# Swaps in a minibinder against YffB

The target was protein YffB from Pseudomonadota.

Target sequence: MIKLVGLKNCDTCRKAKKWLEAEGFTYAFHDVRGDGLSAEDVSGWAAKLGWEALLNHRGTTWRGLSEEQKADVDEAKAIALIVESPALMKRPVFVSGNEVILGFKQDQMDALHALK

Starting minibinder: QSPSSEERRRRRAREERVARAIEIILAIVRRRLRRAKSPRERRRARRTAVSALLIALRMVREVRSSPRSRRMRRRLRRLIRRLRS

Predicted starting complex, target first:
């Protein structure tokens, strides 16, 4: 079972769903806008991937933050930002047991196939 | 299950997620403050802690007022004041 974490209206997340279905994976979708993100999950993923990798600097949500909010981000601040505003987390995130895979490029598709 | 019952469950789940988030953020903040060994590290750790705690405070303010949420807000405010002093 793969947990696919993302946003319902994200194109990359929609592509990931279709790919998982076509490749025969069993998965459940977690829409972070509707269901939120637990700090336990975010802190665990940050520990495995690095909080820098998890934080999304490329969207309007990041650009809308104050200068103070953007400055000197560390682990605690990154987790707080993401839990308050889940769009600040990069997506999709795939979770299977203890494995956490971030993104949806060929490397991530290969990593997902290796879990079969 | 009725829509109002579902709405109450979602509200309680959000409140619990926020409470747990506060404790996780506090634990990480405290750990970094304890590990800072130089004046520069202490200054940076204090500054980022205040910023993280202000975000946490905002999350608590968005949940329904209760004795628990009021205690959390007071706890966060006291710590923020100490770190700014």
């Amino acid at each position: 079972m793969i947990k696919l974490v993302g946003l319902k209206n994200c194109d990359t997340c929609r592509k990931a769903k279709k790919w998982l279905e076509a490749e025969g994976f069993t998965y459940a979708f977690h829409d972070v806008r509707g269901d939120g993100l637990s700090a336990e999950d975010v802190s665990g993923w940050a520990a495995k991937l690095g909080w820098e990798a998890l934080l999304n600097h490329r969207g309007t949500t990041w650009r809308g933050l104050s200068e103070e909010q953007k400055a000197d981000v560390d682990e605690a601040k990154a987790i707080a930002l993401i839990v308050e505003s889940p769009a600040l987390m990069k997506r999709p995130v795939f979770v299977s047991g203890n494995e956490v895979i971030l993104g949806f490029k060929q490397d991530q598709m290969d990593a997902l196939h290796a879990l079969k | 299950q009725s829509p109002s019952s579902e709405e109450r469950r979602r509200r309680r789940a959000r409140e619990e997620r926020v409470a747990r988030a506060i404790e996780i953020i506090l634990a990480i903040v405290r750990r970094r403050l304890r590990r800072a060994k130089s004046p520069r590290e202490r200054r940076r750790a204090r500054r980022t802690a205040v910023s993280a705690l202000l975000i946490a405070l905002r999350m608590v303010r968005e949940v329904r007022s209760s004795p628990r949420s009021r205690r959390m807000r007071r706890r966060l405010r006291r710590l923020i004041r100490r770190l700014r002093s």

All structures and binding effects here were computed rather than measured, so experiments could disagree.

## Variant 1: R10S and A52W

In the starting binder, Arg10 on helix 1 had no lasting target contact, while Ala52 on helix 2 sat against target Ala76 and Lys77. Together, the swaps were predicted to weaken binding severely, and the starting design remained the parent.

The variant could not be placed reliably on the target. Tryptophan probably needed far more room than the snug alanine site offered, although neither swap was tested alone.

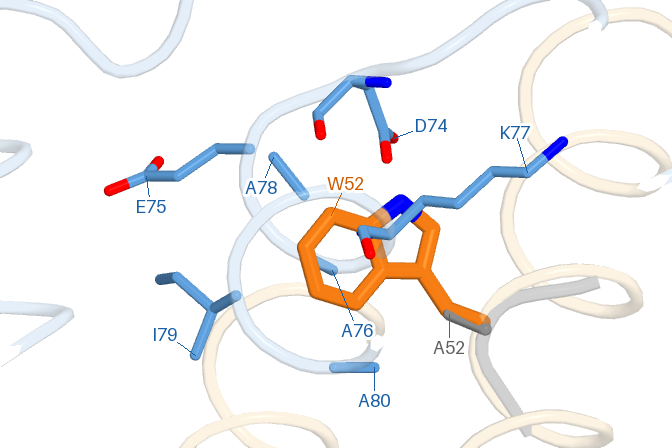
A52W overlaid on the parent's pose, with the old side chain in gray, the new one in orange and target residues Asp74 through Ala80 in blue. Here and below, any dashes link polar atoms that lie close in one sampled model; the text goes by what most predictions agree on, which may be fewer bonds.

## Variant 2: R8E and E62S

Binder Arg8 on helix 1 did not engage the target, whereas Glu62 on helix 2 lay near another negative charge, target Glu84. Predicted binding improved, and this variant became the parent.

Neither new residue held a target contact, but binder Met59 now also reached target Ala80. Relief of the repulsion between the two glutamates was the likeliest explanation, though R8E may have contributed.

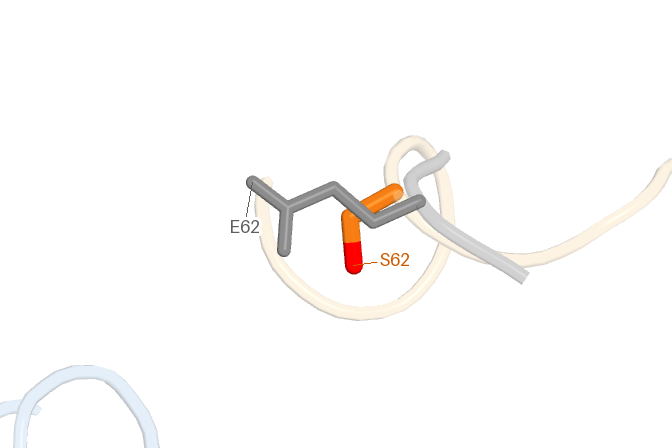
The E62S swap on the binder.

## Variant 3: A21W

Ala21 on binder helix 1 only grazed target Ala39 and Val83. Tryptophan here sharply reduced predicted binding and was not kept.

The ring lay against target Ala39, Ala80 and Val83. Binder Ile25 and Arg32 gained packing with target Ile79 and Asp74, respectively, while binder Met59 lost target Ala80. Despite the added contacts, the bulky ring may have wedged the helices out of their preferred fit.

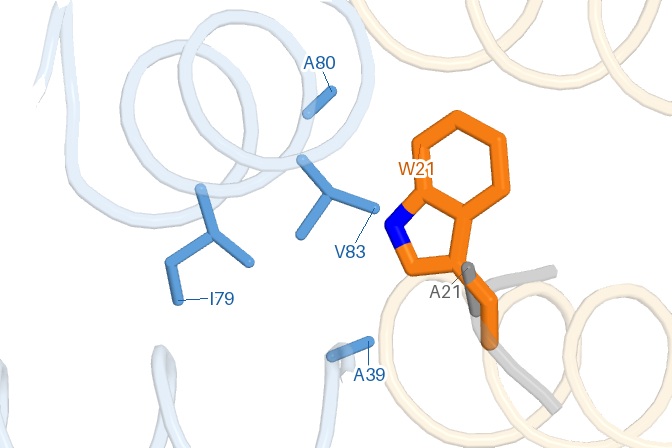
A21W with target Ala39, Ile79, Ala80 and Val83.

## Variant 4: R71A

Arg71 on binder helix 3 had no regular partner on the target. With alanine in its place, predicted binding was essentially unchanged, and the parent stayed. Ala71 made no contact either, which suggested that the long, charged side chain was dispensable.

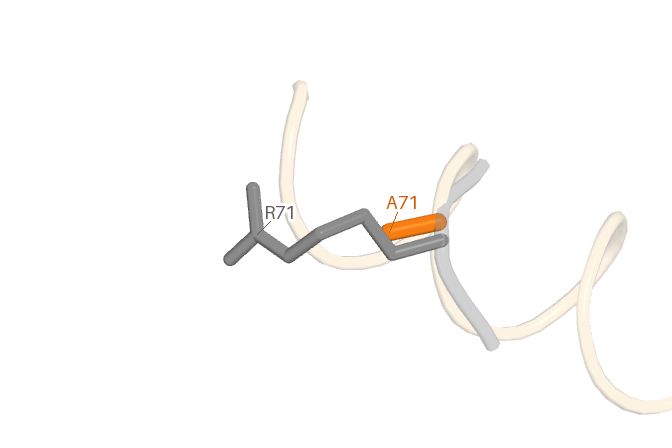
The R71A swap on the binder.

## Variant 5: A13V

Ala13 sat on binder helix 1, outside the interface. The swap made little difference to predicted binding and was not carried forward. Valine also stayed clear of the target, and although it suits helices less well than alanine, this site seemed to tolerate it.

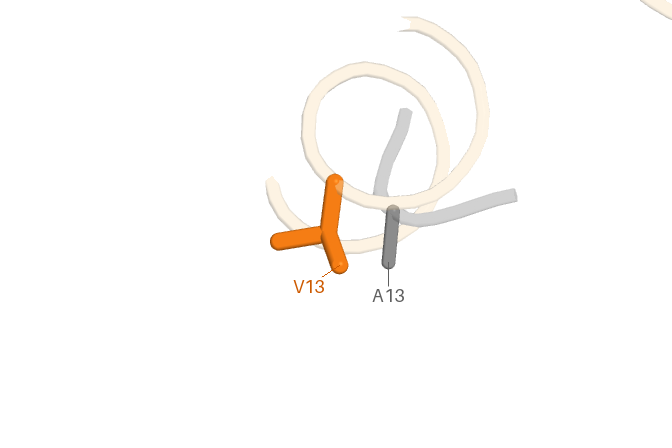
The A13V swap on the binder.

## Variant 6: R44L and I55S

On binder helix 2, Arg44 formed a salt bridge with target Asp72, and Ile55 nestled among target Lys77, Ala80, Leu81 and Glu84. Predicted binding stayed about level, so the parent was retained.

Leu44 found no partner, and Ser55 only brushed the isoleucine's former neighbors. Binder Ser51 lost its packing with target Lys77 but gained a hydrogen bond to the backbone of target Ala71. Binder Arg47 settled against target Asp72, and binder Met59 left target Glu84. The gains may have offset the losses, though the separate effects of the swaps were unknown.

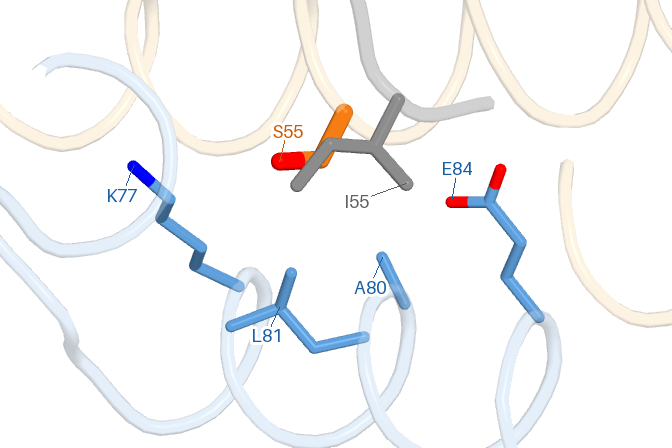
I55S with target Lys77, Ala80, Leu81 and Glu84.

## Variant 7: R20M

Arg20 on binder helix 1 both lay against target Glu40 and formed a salt bridge with it. Methionine was predicted neither to strengthen nor to weaken binding appreciably, and the parent stayed.

Met20 preserved the packing without the charge pair. The salt bridge therefore seemed to add little, as is common where water competes for charged groups.

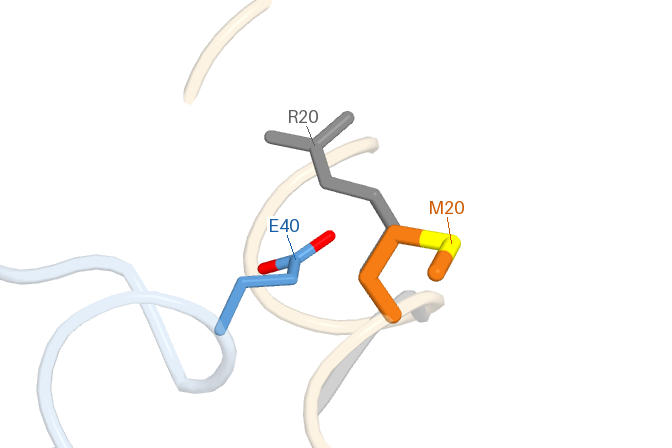
R20M with target Glu40.

## Variant 8: R82E

This swap reversed the charge of Arg82 on binder helix 3, which had no stable target contact. Predicted binding hardly moved, and the swap was dropped. Glu82 was equally uninvolved, probably too distant for its charge to matter.

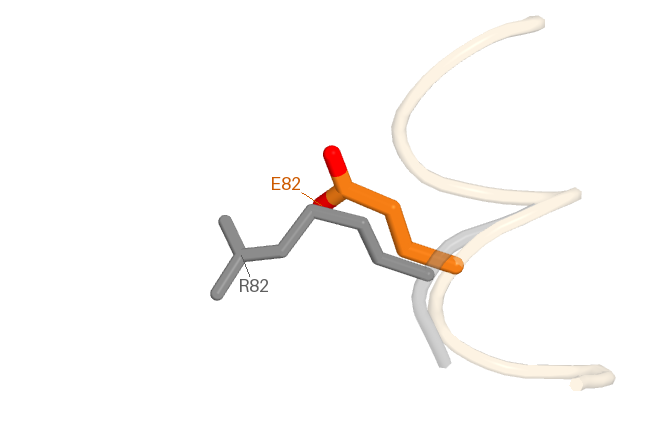
The R82E swap on the binder.

## Variant 9: I55D

The parent still had Ile55 on helix 2, touching target Lys77, Ala80, Leu81 and Glu84. Aspartate was predicted to weaken binding greatly and was discarded.

Asp55 stayed against target Lys77 and Leu81 and formed a salt bridge with the lysine, but it also brought a negative charge close to target Glu84. Shifts elsewhere resembled those in variant 6. Since serine had been tolerated there alongside R44L, losing isoleucine's bulk was an unlikely full explanation. Repulsion and the cost of partly burying a carboxylate fit both results better.

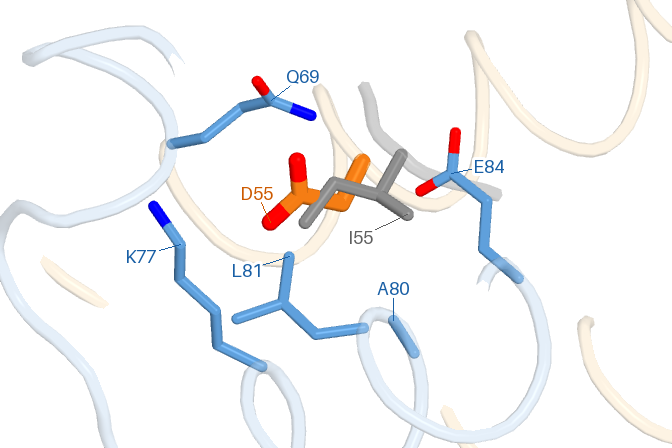
I55D with target Gln69, Lys77, Ala80, Leu81 and Glu84.

## Variant 10: A21P

Here proline replaced binder Ala21, the helix 1 residue lightly touching target Ala39 and Val83. Predicted binding fell steeply, leaving the parent in place.

No dependable bound arrangement emerged. Proline lacks the backbone hydrogen bond donor that a helix needs, so it probably distorted helix 1. Together with A21W, this pointed to a site needing a residue both small and comfortable in a helix.

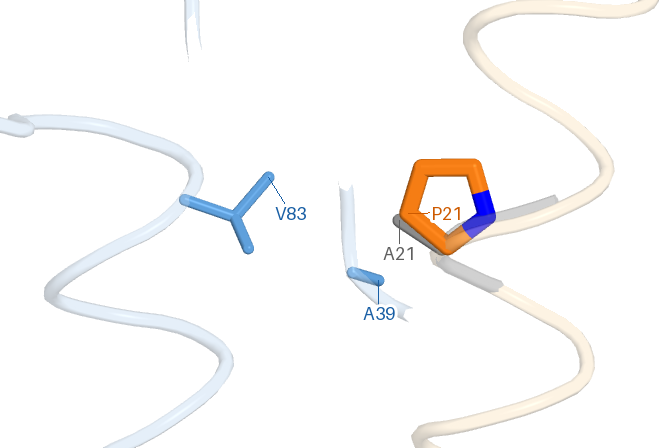
A21P with target Ala39 and Val83.

## Variant 11: V63L

Binder Val63, in the loop after helix 2, made no sustained contact with the target. Leucine was predicted to strengthen binding, and V63L joined R8E and E62S in the new parent.

Leu63 did not engage the target either, and binder Met59 lost its packing with target Ala80 and Val83. The contacts did not explain the gain, though leucine might have steadied the end of helix 2.

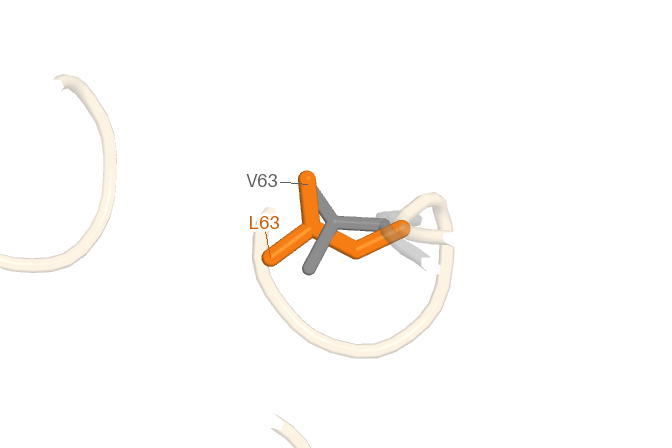
The V63L swap on the binder.

## Variant 12: I28T

Ile28 on binder helix 1 rested against target Glu75 and Ala76. Threonine left predicted binding much as it was and was not adopted.

Thr28 kept both neighbors, perhaps because it branches near the backbone just as isoleucine does. Meanwhile, binder Thr48 shifted its packing from target Asp72 to Lys77 and lost its hydrogen bond to target Asp74.

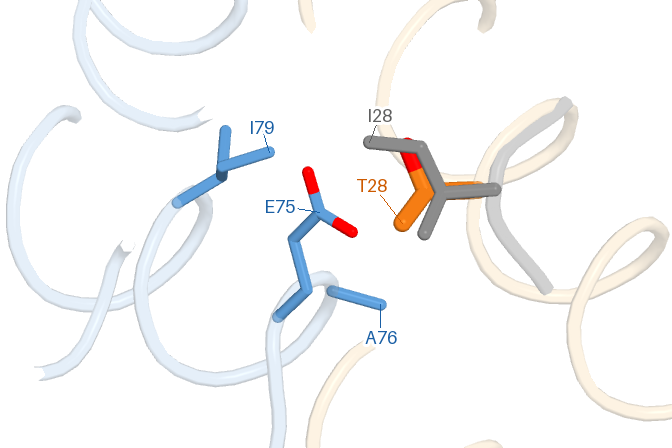
I28T with target Glu75, Ala76 and Ile79.

## Variant 13: A19L and R61H

Neither Ala19 on binder helix 1 nor Arg61 on helix 2 had a persistent target contact. The pair greatly reduced predicted binding, so the parent stood.

Both new residues remained off the interface. Binder Arg20 lost its packing with target Glu40, while binder Ile55 picked up target Lys77. These modest shifts did not account for so large a drop. An effect on the binder's own fold was possible, but neither swap could be singled out.

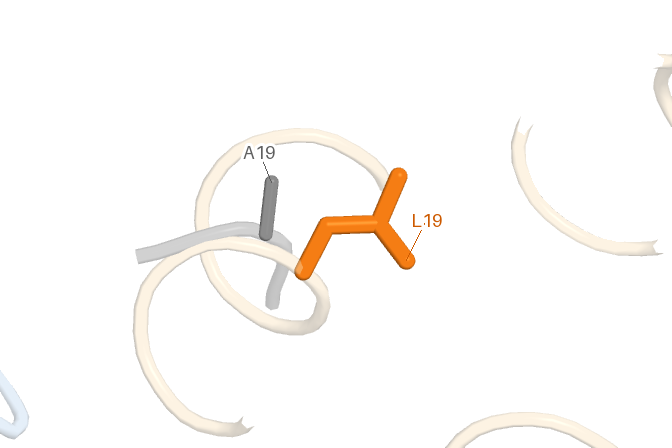
The A19L swap on the binder.

## Variant 14: I28T and R77K

Binder Ile28, against target Glu75 and Ala76, was swapped again, this time with binder Arg77, a helix 3 residue outside the interface. Predicted binding was comparable to the parent's, and neither swap was kept.

Thr28 held the same neighbors, the new lysine had no target partner, and binder Arg32 gained packing with target Asp74. This agreed with variant 12 and suggested that exchanging one positive residue for another on helix 3 mattered little.

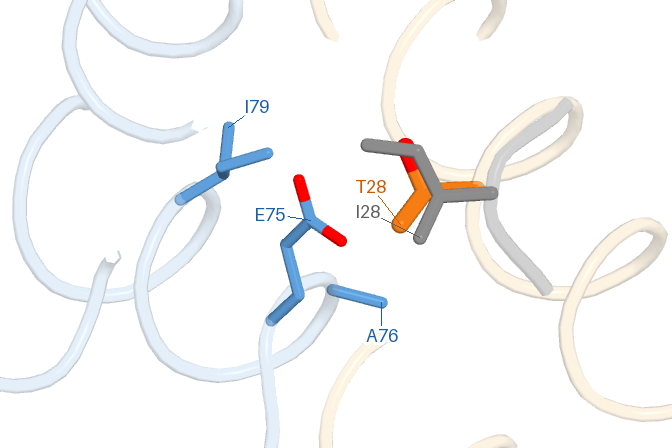
I28T beside target Glu75, Ala76 and Ile79.

## Variant 15: I25A and R47D

Ile25 on binder helix 1 covered target Ala80, and Arg47 on helix 2 formed a salt bridge with target Asp72. A large loss of predicted binding followed, and the parent was retained.

Ala25 only skimmed target Ala76, and Asp47 had no steady partner. Lost hydrophobic packing, the lost charge pair or a new negative charge facing an acidic loop could each have hurt, and this variant could not separate them.

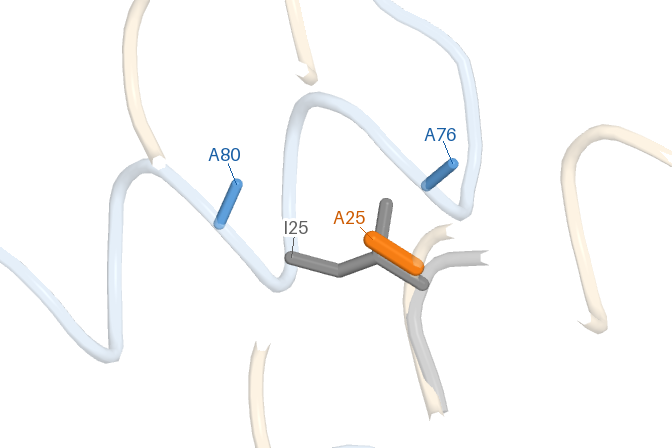
I25A with target Ala76 and Ala80.

## Variant 16: T48A

Thr48 on binder helix 2 leaned on target Asp72 and hydrogen bonded to target Asp74. Predicted binding was about the same with alanine, and the parent stayed.

Ala48 made only glancing contact with target Asp74, and binder Arg44 lost its salt bridge to target Asp72. Binder Ile55 and Met59 gained packing with target Lys77 and Ala80, respectively. Either the polar contacts were worth little or the new packing may have compensated.

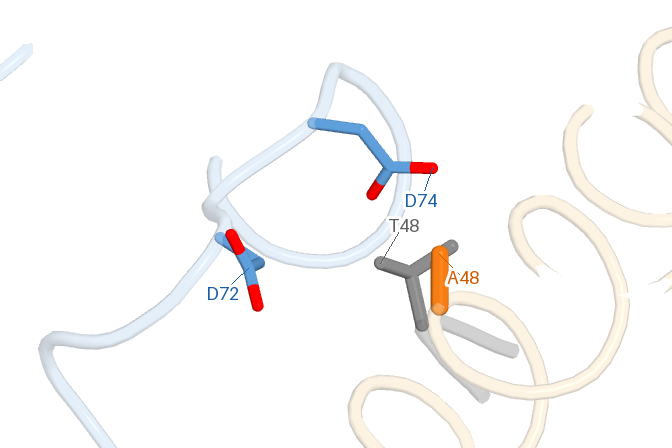
T48A with target Asp72 and Asp74.

## The final design and what YffB wants

The best design was variant 11, carrying R8E, E62S and V63L. Its predicted binding was greatly improved over the start, and its interface was modelled with confidence.

Final sequence: QSPSSEEERRRRAREERVARAIEIILAIVRRRLRRAKSPRERRRARRTAVSALLIALRMVRSLRSSPRSRRMRRRLRRLIRRLRS

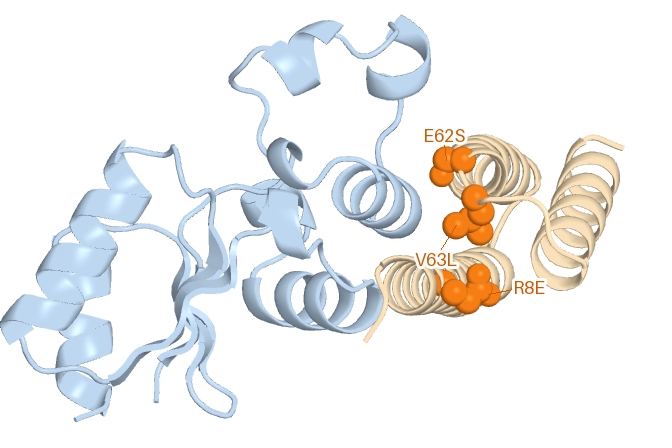
The final complex, with the target in pale blue, the binder in pale orange and the side chains changed by R8E, E62S and V63L as orange spheres.

The predictions favored two binder helices laying nonpolar side chains across the target's helical surface. From helix 1, Ile24 met target Ala39 and Glu40, Ile25 met Ala80, and Ile28 met Glu75 and Ala76. From helix 2, Ala52 met target Ala76 and Lys77, and Ile55 met Ala80, Leu81 and Glu84. Binder position 21, and probably 52, called for a small, helix-friendly residue, while position 28 accepted threonine.

Around that patch, binder Arg20, Arg32 and Arg58 paired with target Glu40, Asp74 and Glu84, respectively, and binder Arg44 and Arg47 shared target Asp72. The charges at binder positions 20 and 44 appeared expendable, as did the hydrogen bond from Thr48, whereas replacing Ile25 and Arg47 together was costly.

Swaps outside the interface mattered too, with leucine favored at binder position 63 and the A19L and R61H pair disfavored. At the interface, the predictions favored avoiding bulky rings at the tight alanine sites, proline at position 21, and negative charge near target Glu84, at binder position 55 and probably also 62.